The target is an ACB (acyl-CoA-binding) domain-containing protein from leotiomyceta fungi, or possibly one domain of that protein. The site spans several helices and their connecting loops, where leucines and aromatic rings lie among charged side chains.

Target sequence: MPAPQSAQFKKAVEDSRKLKQKPSDTELLDLYALFKQGTQDPPIEQTQAPGMFELKASHSVPEKAKRNAWQKIVDQGVSPQDAQTRYIKLVDELKKKYGYQG

The binder is a 122-residue nanobody, which starts as: EVQLVESGGGVVQPGGSLRLSCAASGFNAYFYEMYWYRQAAGIERELIASIFTGTLADYVDSVKGRFTISRDNSENTMYLQMNSLRAEDTGLYYCAAGDLYESASESGVSYWGQGTLVTVSS

Co-folded model of the target and the binder:
Amino acid sequence: MPAPQSAQFKKAVEDSRKLKQKPSDTELLDLYALFKQGTQDPPIEQTQAPGMFELKASHSVPEKAKRNAWQKIVDQGVSPQDAQTRYIKLVDELKKKYGYQG
Amino acid sequence: EVQLVESGGGVVQPGGSLRLSCAASGFNAYFYEMYWYRQAAGIERELIASIFTGTLADYVDSVKGRFTISRDNSENTMYLQMNSLRAEDTGLYYCAAGDLYESASESGVSYWGQGTLVTVSS
Repeated sequence: MPAPQSAQFKKAVEDSRKLKQKPSDTELLDLYALFKQGTQDPPIEQTQAPGMFELKASHSVPEKAKRNAWQKIVDQGVSPQDAQTRYIKLVDELKKKYGYQG
Repeated sequence: EVQLVESGGGVVQPGGSLRLSCAASGFNAYFYEMYWYRQAAGIERELIASIFTGTLADYVDSVKGRFTISRDNSENTMYLQMNSLRAEDTGLYYCAAGDLYESASESGVSYWGQGTLVTVSS
């Protein structure tokens, strides 16, 4: 079941798309992992990344990096609520580091 | 909102090189993974290279070692450097973009360019 999203989390999701400079790949992977864990739509155990089976076109290093980042916070026991809180904090940090368009 | 415009296609002899560009317009481009697809006559469009948001990239086996995908954050532009070109590389090359939160499959692509033609012939 999808997790309820706080108003602050929804605002942070909008804000993360309005930075003046591009965050690093690591920072974007962190945003991805926290977003997926915070929303649970669907939870990781109900997903299969492209290329997990015989589909050669989806042997993508980027897709594996995304799934690995998400699996890592799942393995750490991060709850959906905690993921949303961490997402909000990360977006606030990124806005300071890279600027915000408004 | 995001528009993708390819350029750099042309006619080249086998063994030659070309550099394709994909200019993206729109302030959110960094939240998109970007791709190069190619379509040979009579064949379905195929993914040949992908790049996350910066430097994480991957390629299909047929172009590894010959093609390099890259992105320029300051110009919101993606590139495909194509070296050691072969006749079988002939086709229409599309840039494409998909939202970070979506899968890299063709169904996850949000924006397509119109394509730039590459012809490799003697």

All structures and outcomes here come from computation, not experiment. Residues are numbered sequentially along each chain, not by an antibody scheme. Each trial makes one or two substitutions in the reference, the best design so far.

## Trial 1: E102D/G108D

Both substitutions fall in the binder's CDR3 loop. Glu102 hydrogen-bonds through its backbone to target Lys66, while Gly108 has no steady contact. By the model, the variant is more likely to bind, and it becomes the reference. Asp102 keeps the backbone bond and Asp108 gains no partner, so the contacts do not explain the improvement.

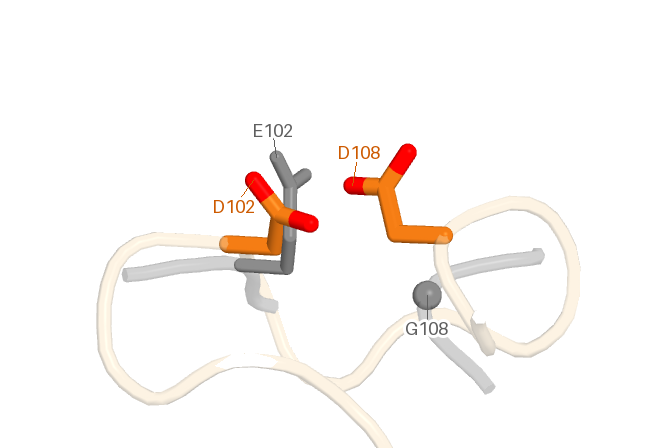
E102D/G108D, with old side chains gray and new ones orange; target residues, blue in the close-ups, are too distant to appear here. Throughout, dashed lines are the polar contacts of just the one model drawn; the discussion ignores those that don't recur across predictions.

## Trial 2: L56Q

Leu56, in the binder's CDR2, lightly brushes target Asp25, Val61, Pro62 and Ala65. The model finds the glutamine variant far less likely to bind. Gln56 holds no steady contact, the binder shifts, and its Phe31, Phe52 and Gly54 lose contacts. Even a light hydrophobic touch may help seat this loop.

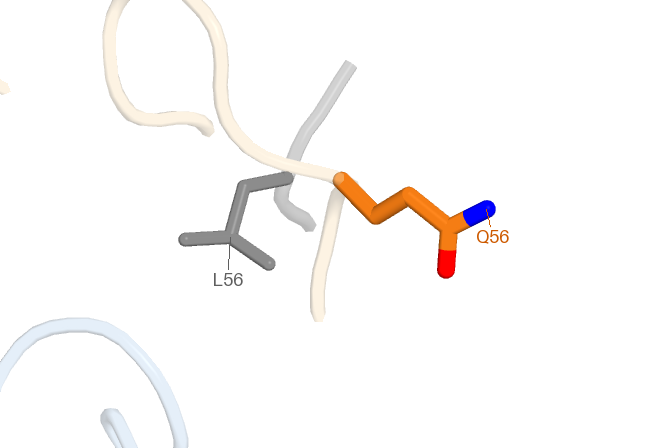
L56Q, with the old binder laid onto the new pose and no target residue near enough to draw.

## Trial 3: Y32D

The binder's Tyr32, in CDR1, only grazes target Arg17. With aspartate here, predicted binding is far less likely. Asp32 just reaches target Leu28, and binder Tyr30 loses hydrogen bonds to the target backbone at Ser16, Arg17 and Leu19. The original ring probably supports the shape of CDR1.

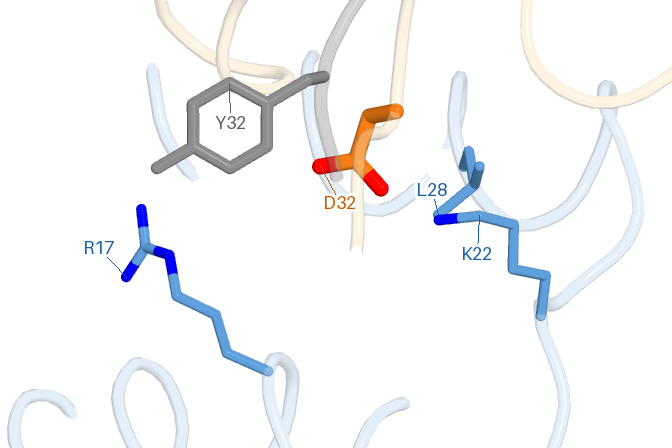
Y32D with target Arg17, Lys22 and Leu28.

## Trial 4: D58T

Asp58 in CDR2 rests against target Ser60 and Val61 and hydrogen-bonds to the Val61 backbone. Threonine makes the design far less likely to bind in the model. It keeps the Val61 contacts but lets go of Ser60, and binder Leu47 and Ala104 leave target Ala57. Aspartate's shape or charge may suit this stretch better.

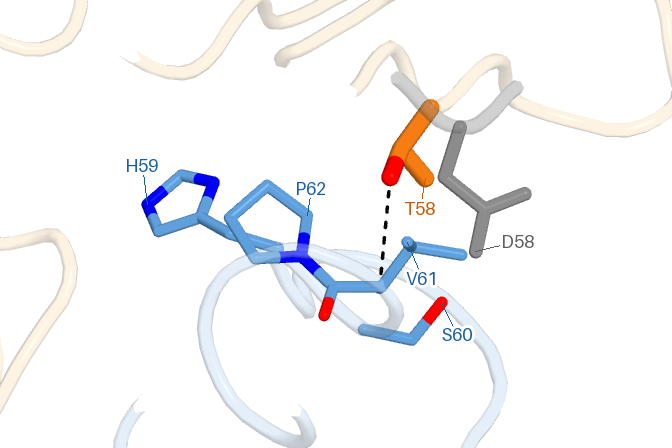
D58T beside target His59, Ser60, Val61 and Pro62.

## Trial 5: L100E/S103E

In CDR3, Leu100 lies against target Tyr32 and bonds through its backbone to Lys66, while Ser103 skims target Glu63. The modelled chance of binding falls steeply. No reliable pose emerges, so there are no new contacts to read. Placing a charge against an aromatic ring could be costly, as could bringing another acid near Glu63.

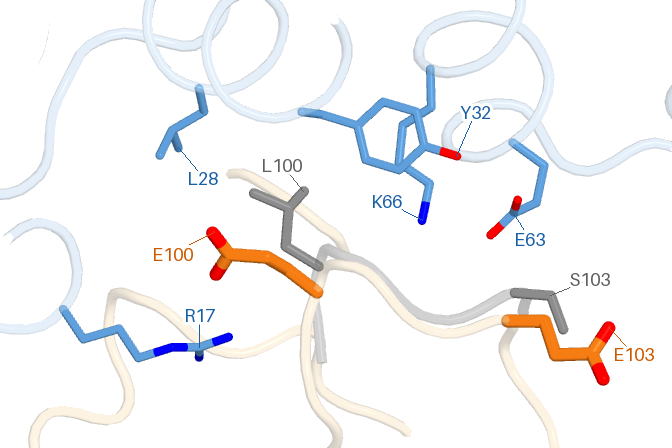
L100E/S103E with target Leu28, Tyr32, Glu63 and Lys66.

## Trial 6: S105R

Ser105 in CDR3 has no lasting contact with the target. The model rates the arginine version more likely to bind, making it the new reference. Arg105 has no steady partner either, which leaves the gain unexplained.

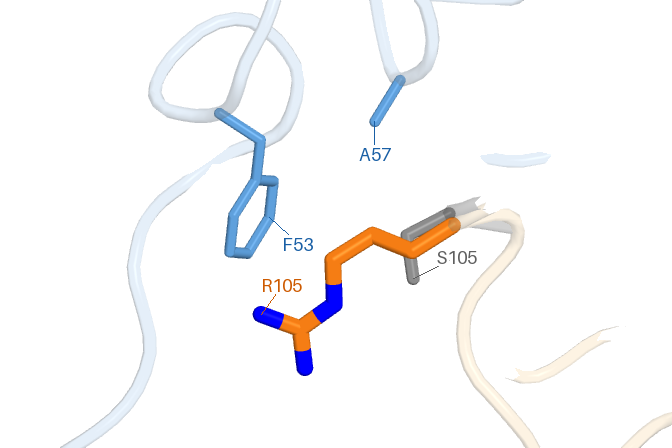
S105R with target Phe53 and Ala57.

## Trial 7: T55P

Thr55 in CDR2 makes glancing contact with target Asp25. Proline leaves the design less likely to bind, by the model. Pro55 grazes target Asp25 and Val61, while binder Phe31 and Phe52 lose some packing. Proline restricts the backbone and removes its amide hydrogen, either of which could disturb this turn.

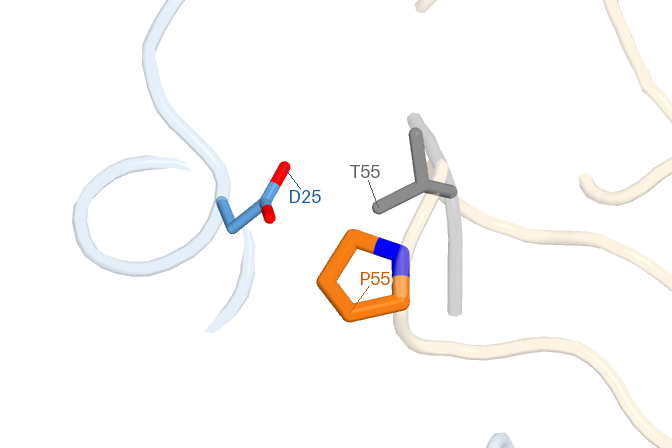
T55P next to target Asp25.

## Trial 8: T53S/Y101A

Thr53 in CDR2 hydrogen-bonds to target Lys22 and Asp25 and touches Leu28. Tyr101 in CDR3 nestles against target Tyr32 and Phe35, hydrogen-bonds to Tyr87, and bonds through its backbone to Lys36. Together the substitutions make predicted binding far less likely. Ser53 still engages Asp25, but Ala101 retains only Phe35. The missing ring is a plausible cause, though this trial alone cannot separate the two.

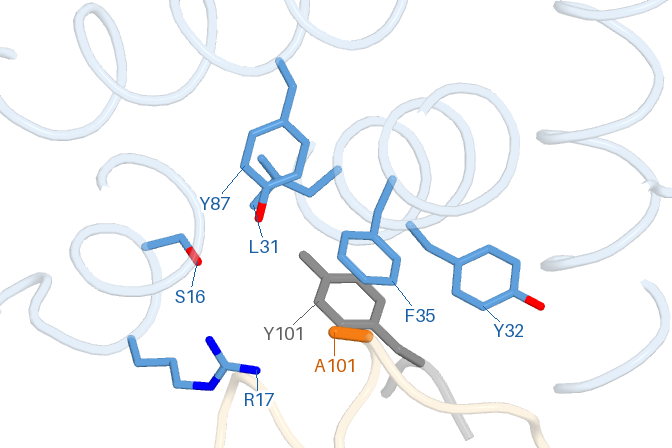
Y101A with target Leu31, Tyr32, Phe35 and Tyr87.

## Trial 9: T53S

Now binder Thr53, the partner of target Lys22, Asp25 and Leu28, changes alone. The model finds binding about as likely as before, and the reference stays. Ser53 meets those residues only lightly, and binder Leu56 loses some packing. Threonine's methyl group seems dispensable, which points to Y101A as the cause of the previous loss.

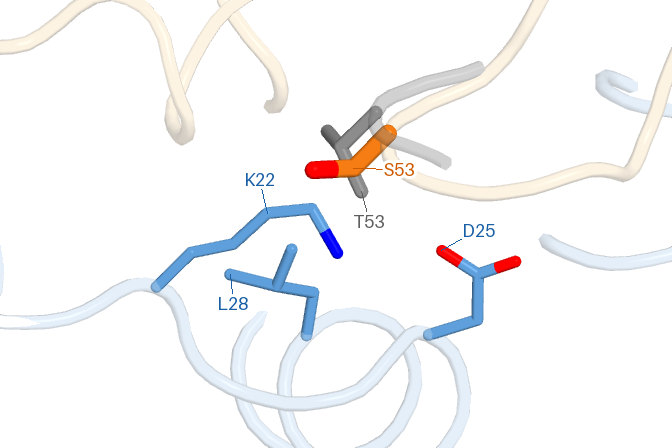
T53S among target Lys22, Asp25 and Leu28.

## Trial 10: E33V/R105S

Glu33 in CDR1 forms a salt bridge with target Lys66 but also sits near the like-charged Glu63. Binder Arg105, with no steady contact, reverts to serine. The predicted likelihood of binding is essentially unchanged, and neither substitution is kept. Neither new residue holds on to the target. The salt bridge may be offset by repulsion from Glu63, or a benefit from valine may mask the loss of arginine.

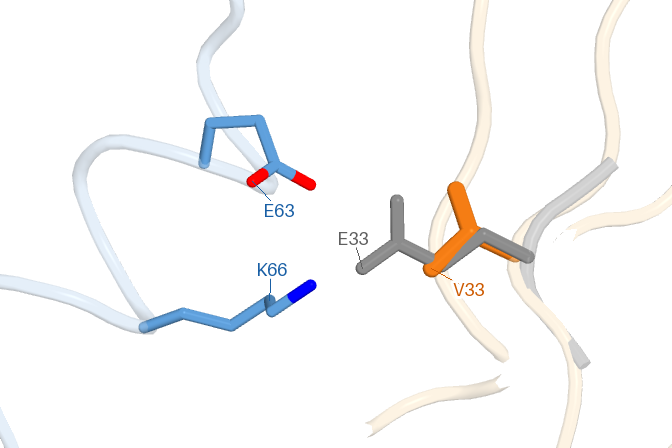
E33V with target Glu63 and Lys66.

## Trial 11: Y101A

Binder Tyr101, which engages target Tyr32, Phe35, Lys36 and Tyr87, is now replaced on its own. This design is far less likely to bind, according to the model. Ala101 touches only Phe35, the pose moves, and contacts rearrange in CDR1 and CDR2. The tyrosine appears to anchor the whole nanobody.

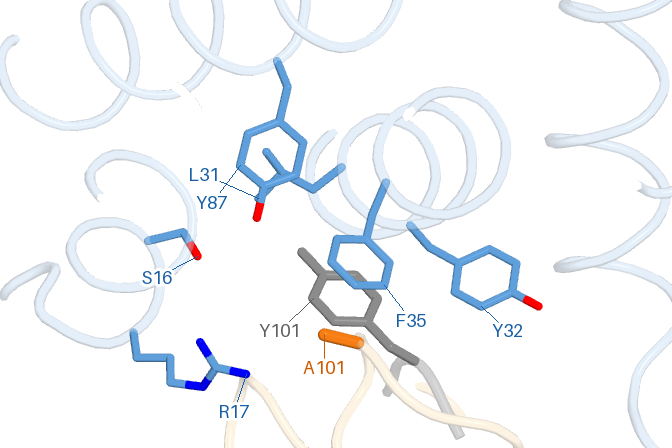
Y101A facing target Tyr32, Phe35 and Tyr87.

## Trial 12: A57L/D58Y

In CDR2, Ala57 brushes target Val61 and Pro62, while Asp58 contacts Ser60 and Val61 and bonds to the latter's backbone. The model judges the pair less likely to bind. Leu57 adds no firmer contact, and Tyr58 keeps only Ser60. Losing the hydrogen bond may contribute, although D58T shows that keeping it is not enough.

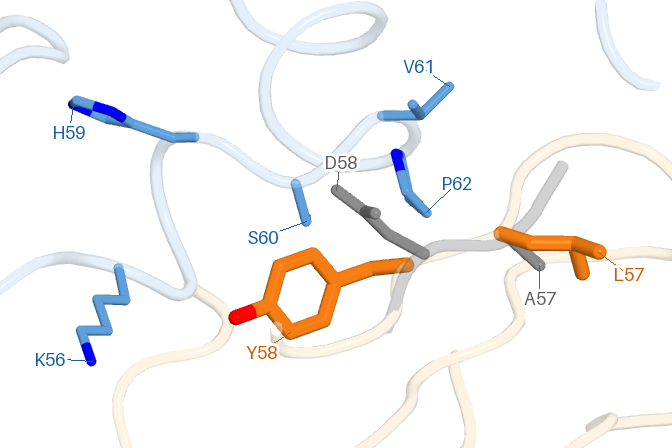
A57L/D58Y with target Lys56, His59, Ser60, Val61 and Pro62.

## Trial 13: F31T/G54H

Phe31 in CDR1 presses against target Ser16, Arg17, Leu28 and Leu31. Gly54 in CDR2 makes a backbone hydrogen bond to target Asp25. Binding becomes less likely in the model. Thr31 hydrogen-bonds to Arg17 but leaves both leucines, while His54 keeps the Asp25 bond and adds contacts with target Pro23 and Ser24. The new polar contacts may not repay the lost hydrophobic packing.

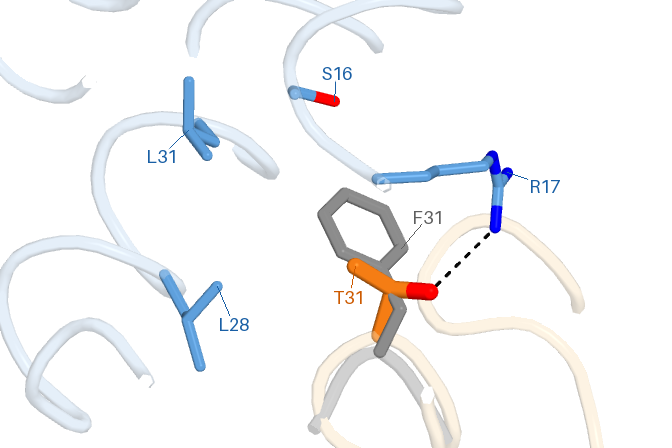
F31T with target Ser16, Arg17, Leu28 and Leu31.

## Trial 14: F31H/F52W

Binder Phe31 covers the patch from target Ser16 and Arg17 to Leu28 and Leu31, and Phe52 in CDR2 contacts target Asp25, Leu28, Leu29, Pro62 and Lys66. Exchanging both rings makes the design far less likely to bind, by the model. His31 keeps only Arg17, Trp52 loses Asp25 and Pro62, and binder Tyr30 loosens. Histidine may be too polar, tryptophan too bulky, or both.

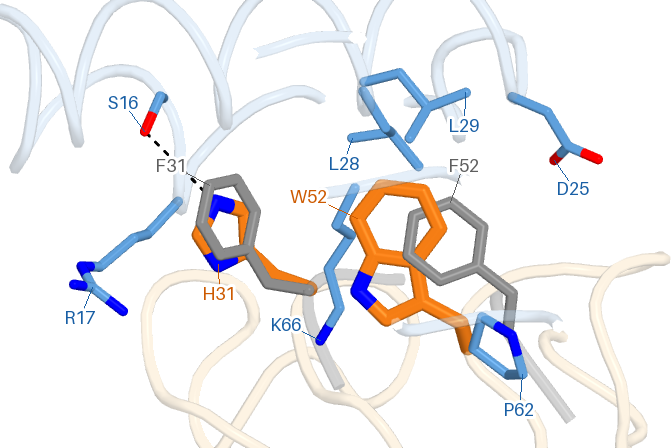
F31H/F52W with target Arg17, Asp25, Leu28, Leu29 and Lys66.

## Trial 15: Y101R

Arginine replaces binder Tyr101, whose ring sits against target Tyr32 and Phe35 and bonds to Tyr87. The model considers binding far less likely and cannot place the nanobody with confidence. A flexible, positively charged side chain is probably a poor match for this aromatic pocket.

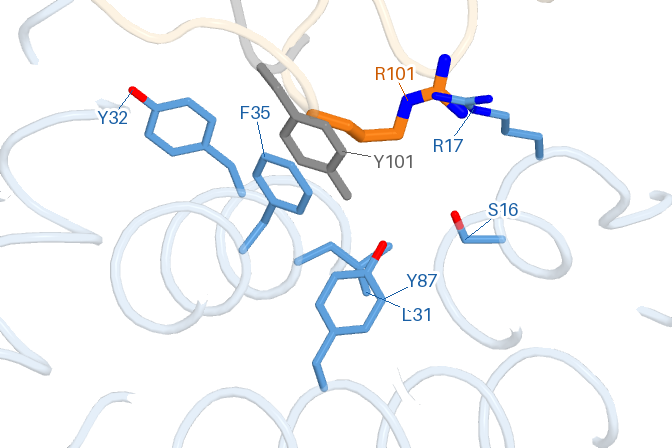
Y101R with target Arg17, Tyr32, Phe35 and Tyr87.

## Trial 16: L100H/Y101H

Binder Leu100 leans on target Leu28 and Tyr32 and bonds through its backbone to Lys66, while Tyr101 occupies the aromatic pocket. With two histidines, the computed chance of binding drops sharply. His100 keeps Leu28, and His101 keeps Phe35 and the Tyr87 bond, but neither holds target Tyr32. Binder Tyr30 also loses hydrogen bonds. Small polar rings seem unable to replace the hydrophobic pair.

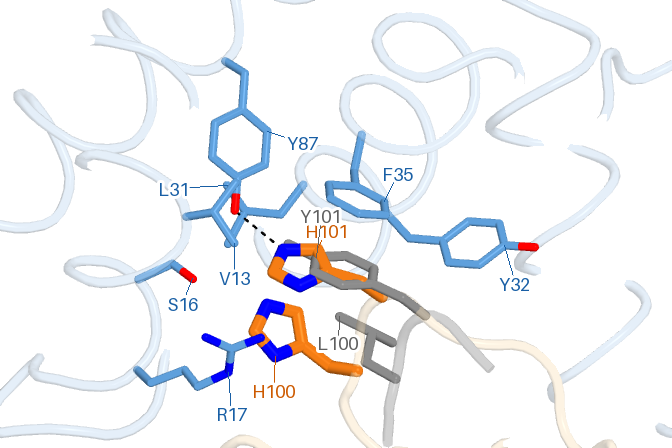
L100H/Y101H with target Leu31, Tyr32, Phe35 and Tyr87.

## Trial 17: F31Y/Y101W

Two binder aromatics grow: Phe31, on target Ser16, Arg17, Leu28 and Leu31, and Tyr101, beside target Tyr32, Phe35 and Tyr87. The result is far less likely to bind in the model. Tyr31 adds a bond to the Ser16 backbone, and Trp101 reaches Arg17 and Leu31 but leaves Tyr32. Binder Tyr30 loses its bonds to Ser16 and Arg17, suggesting that the extra bulk displaces CDR1.

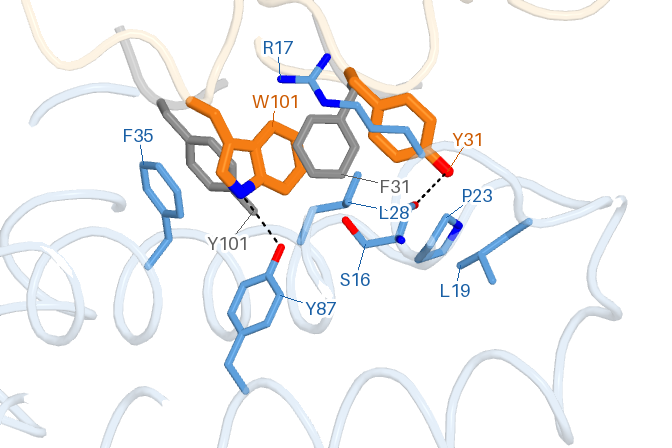
F31Y/Y101W with target Ser16, Arg17, Leu28, Phe35 and Tyr87.

## Trial 18: E33V/F52L

Binder Glu33 pairs with target Lys66 close to Glu63, and binder Phe52 spans target Asp25, Leu28, Leu29, Pro62 and Lys66. By the model, this variant is more likely to bind, and it takes over as the reference. Val33 just grazes Glu63, Leu52 sits against Asp25 and Leu29, and binder Thr53 gains backbone hydrogen bonds to target Lys22 and Asp25.

A smaller hydrophobic residue may let CDR2 settle, while valine removes a repulsion. Neither substitution is tested alone, so the credit belongs to the pair.

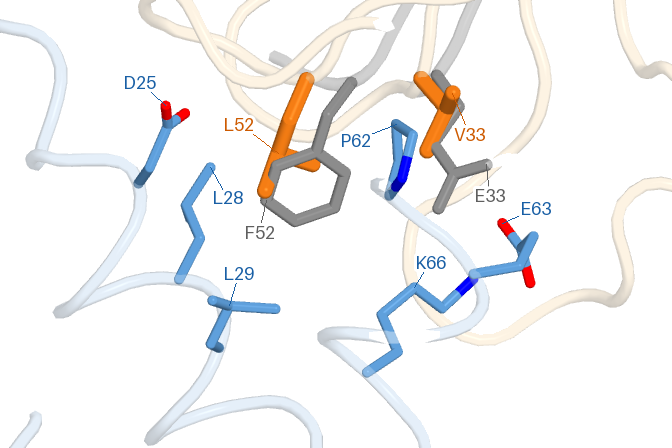
E33V/F52L with target Asp25, Leu28, Leu29, Glu63 and Lys66.

## Trial 19: N28S/A57K

Asn28 in CDR1 hydrogen-bonds to the backbone of target Arg17, and binder Ala57 skims target Val61 and Pro62. Predicted binding is about equally likely, so the reference stands. Ser28 makes the same bond and Lys57 the same light contacts, although other CDR2 contacts rearrange. Both positions seem to allow some variation.

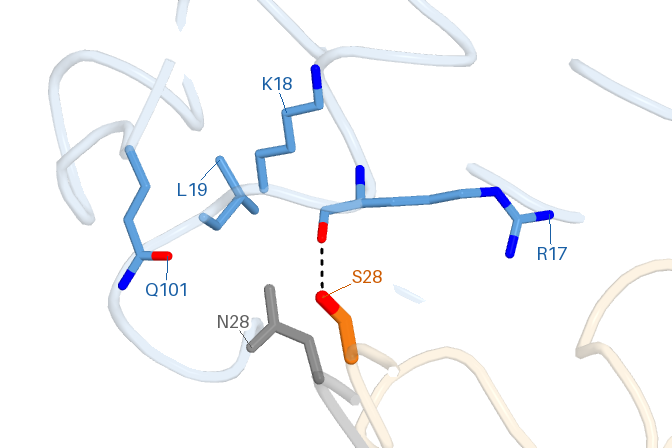
N28S with target Arg17, Lys18, Leu19 and Gln101.

## The final design

The best design comes from trial 18 and carries E33V/F52L/E102D/S105R/G108D. The model places it confidently and finds it far more likely to bind than the starting nanobody.

Final sequence: EVQLVESGGGVVQPGGSLRLSCAASGFNAYFYVMYWYRQAAGIERELIASILTGTLADYVDSVKGRFTISRDNSENTMYLQMNSLRAEDTGLYYCAAGDLYDSARESDVSYWGQGTLVTVSS

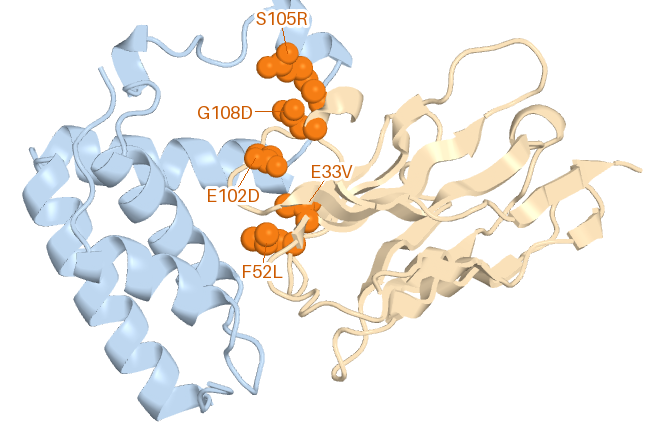
The final complex, with the target pale blue, the binder pale orange and the side chains that differ from the start as orange spheres.

## What this target wants

The predictions favor a hydrophobic center surrounded by hydrogen bonds, many involving backbone atoms. In CDR3, that means tyrosine at 101, which lies against target Tyr32 and Phe35 and bonds to Tyr87, with leucine beside it at 100. Binder Asp99 adds a salt bridge to target Arg17, though no trial tests it.

In CDR1, Tyr30 bonds to the target backbone from Ser16 to Leu19, and several poorly rated variants loosen that grip. The favored designs keep Phe31 against target Leu28 and retain the binder's Tyr32, probably as support. In CDR2, they have leucine at 52, together with valine at 33 in CDR1, a turn whose backbone engages target Asp25, and Leu56 and Asp58 against target Val61 and its neighbors.

The model tolerates serine at binder position 53, and N28S/A57K as a pair. It also favors E102D/G108D and S105R, for reasons the contacts do not reveal. It disfavors proline at 55, glutamine at 56 and loss of the ring at 101, along with the tested combinations that put charge, polar side chains or larger rings into the hydrophobic center.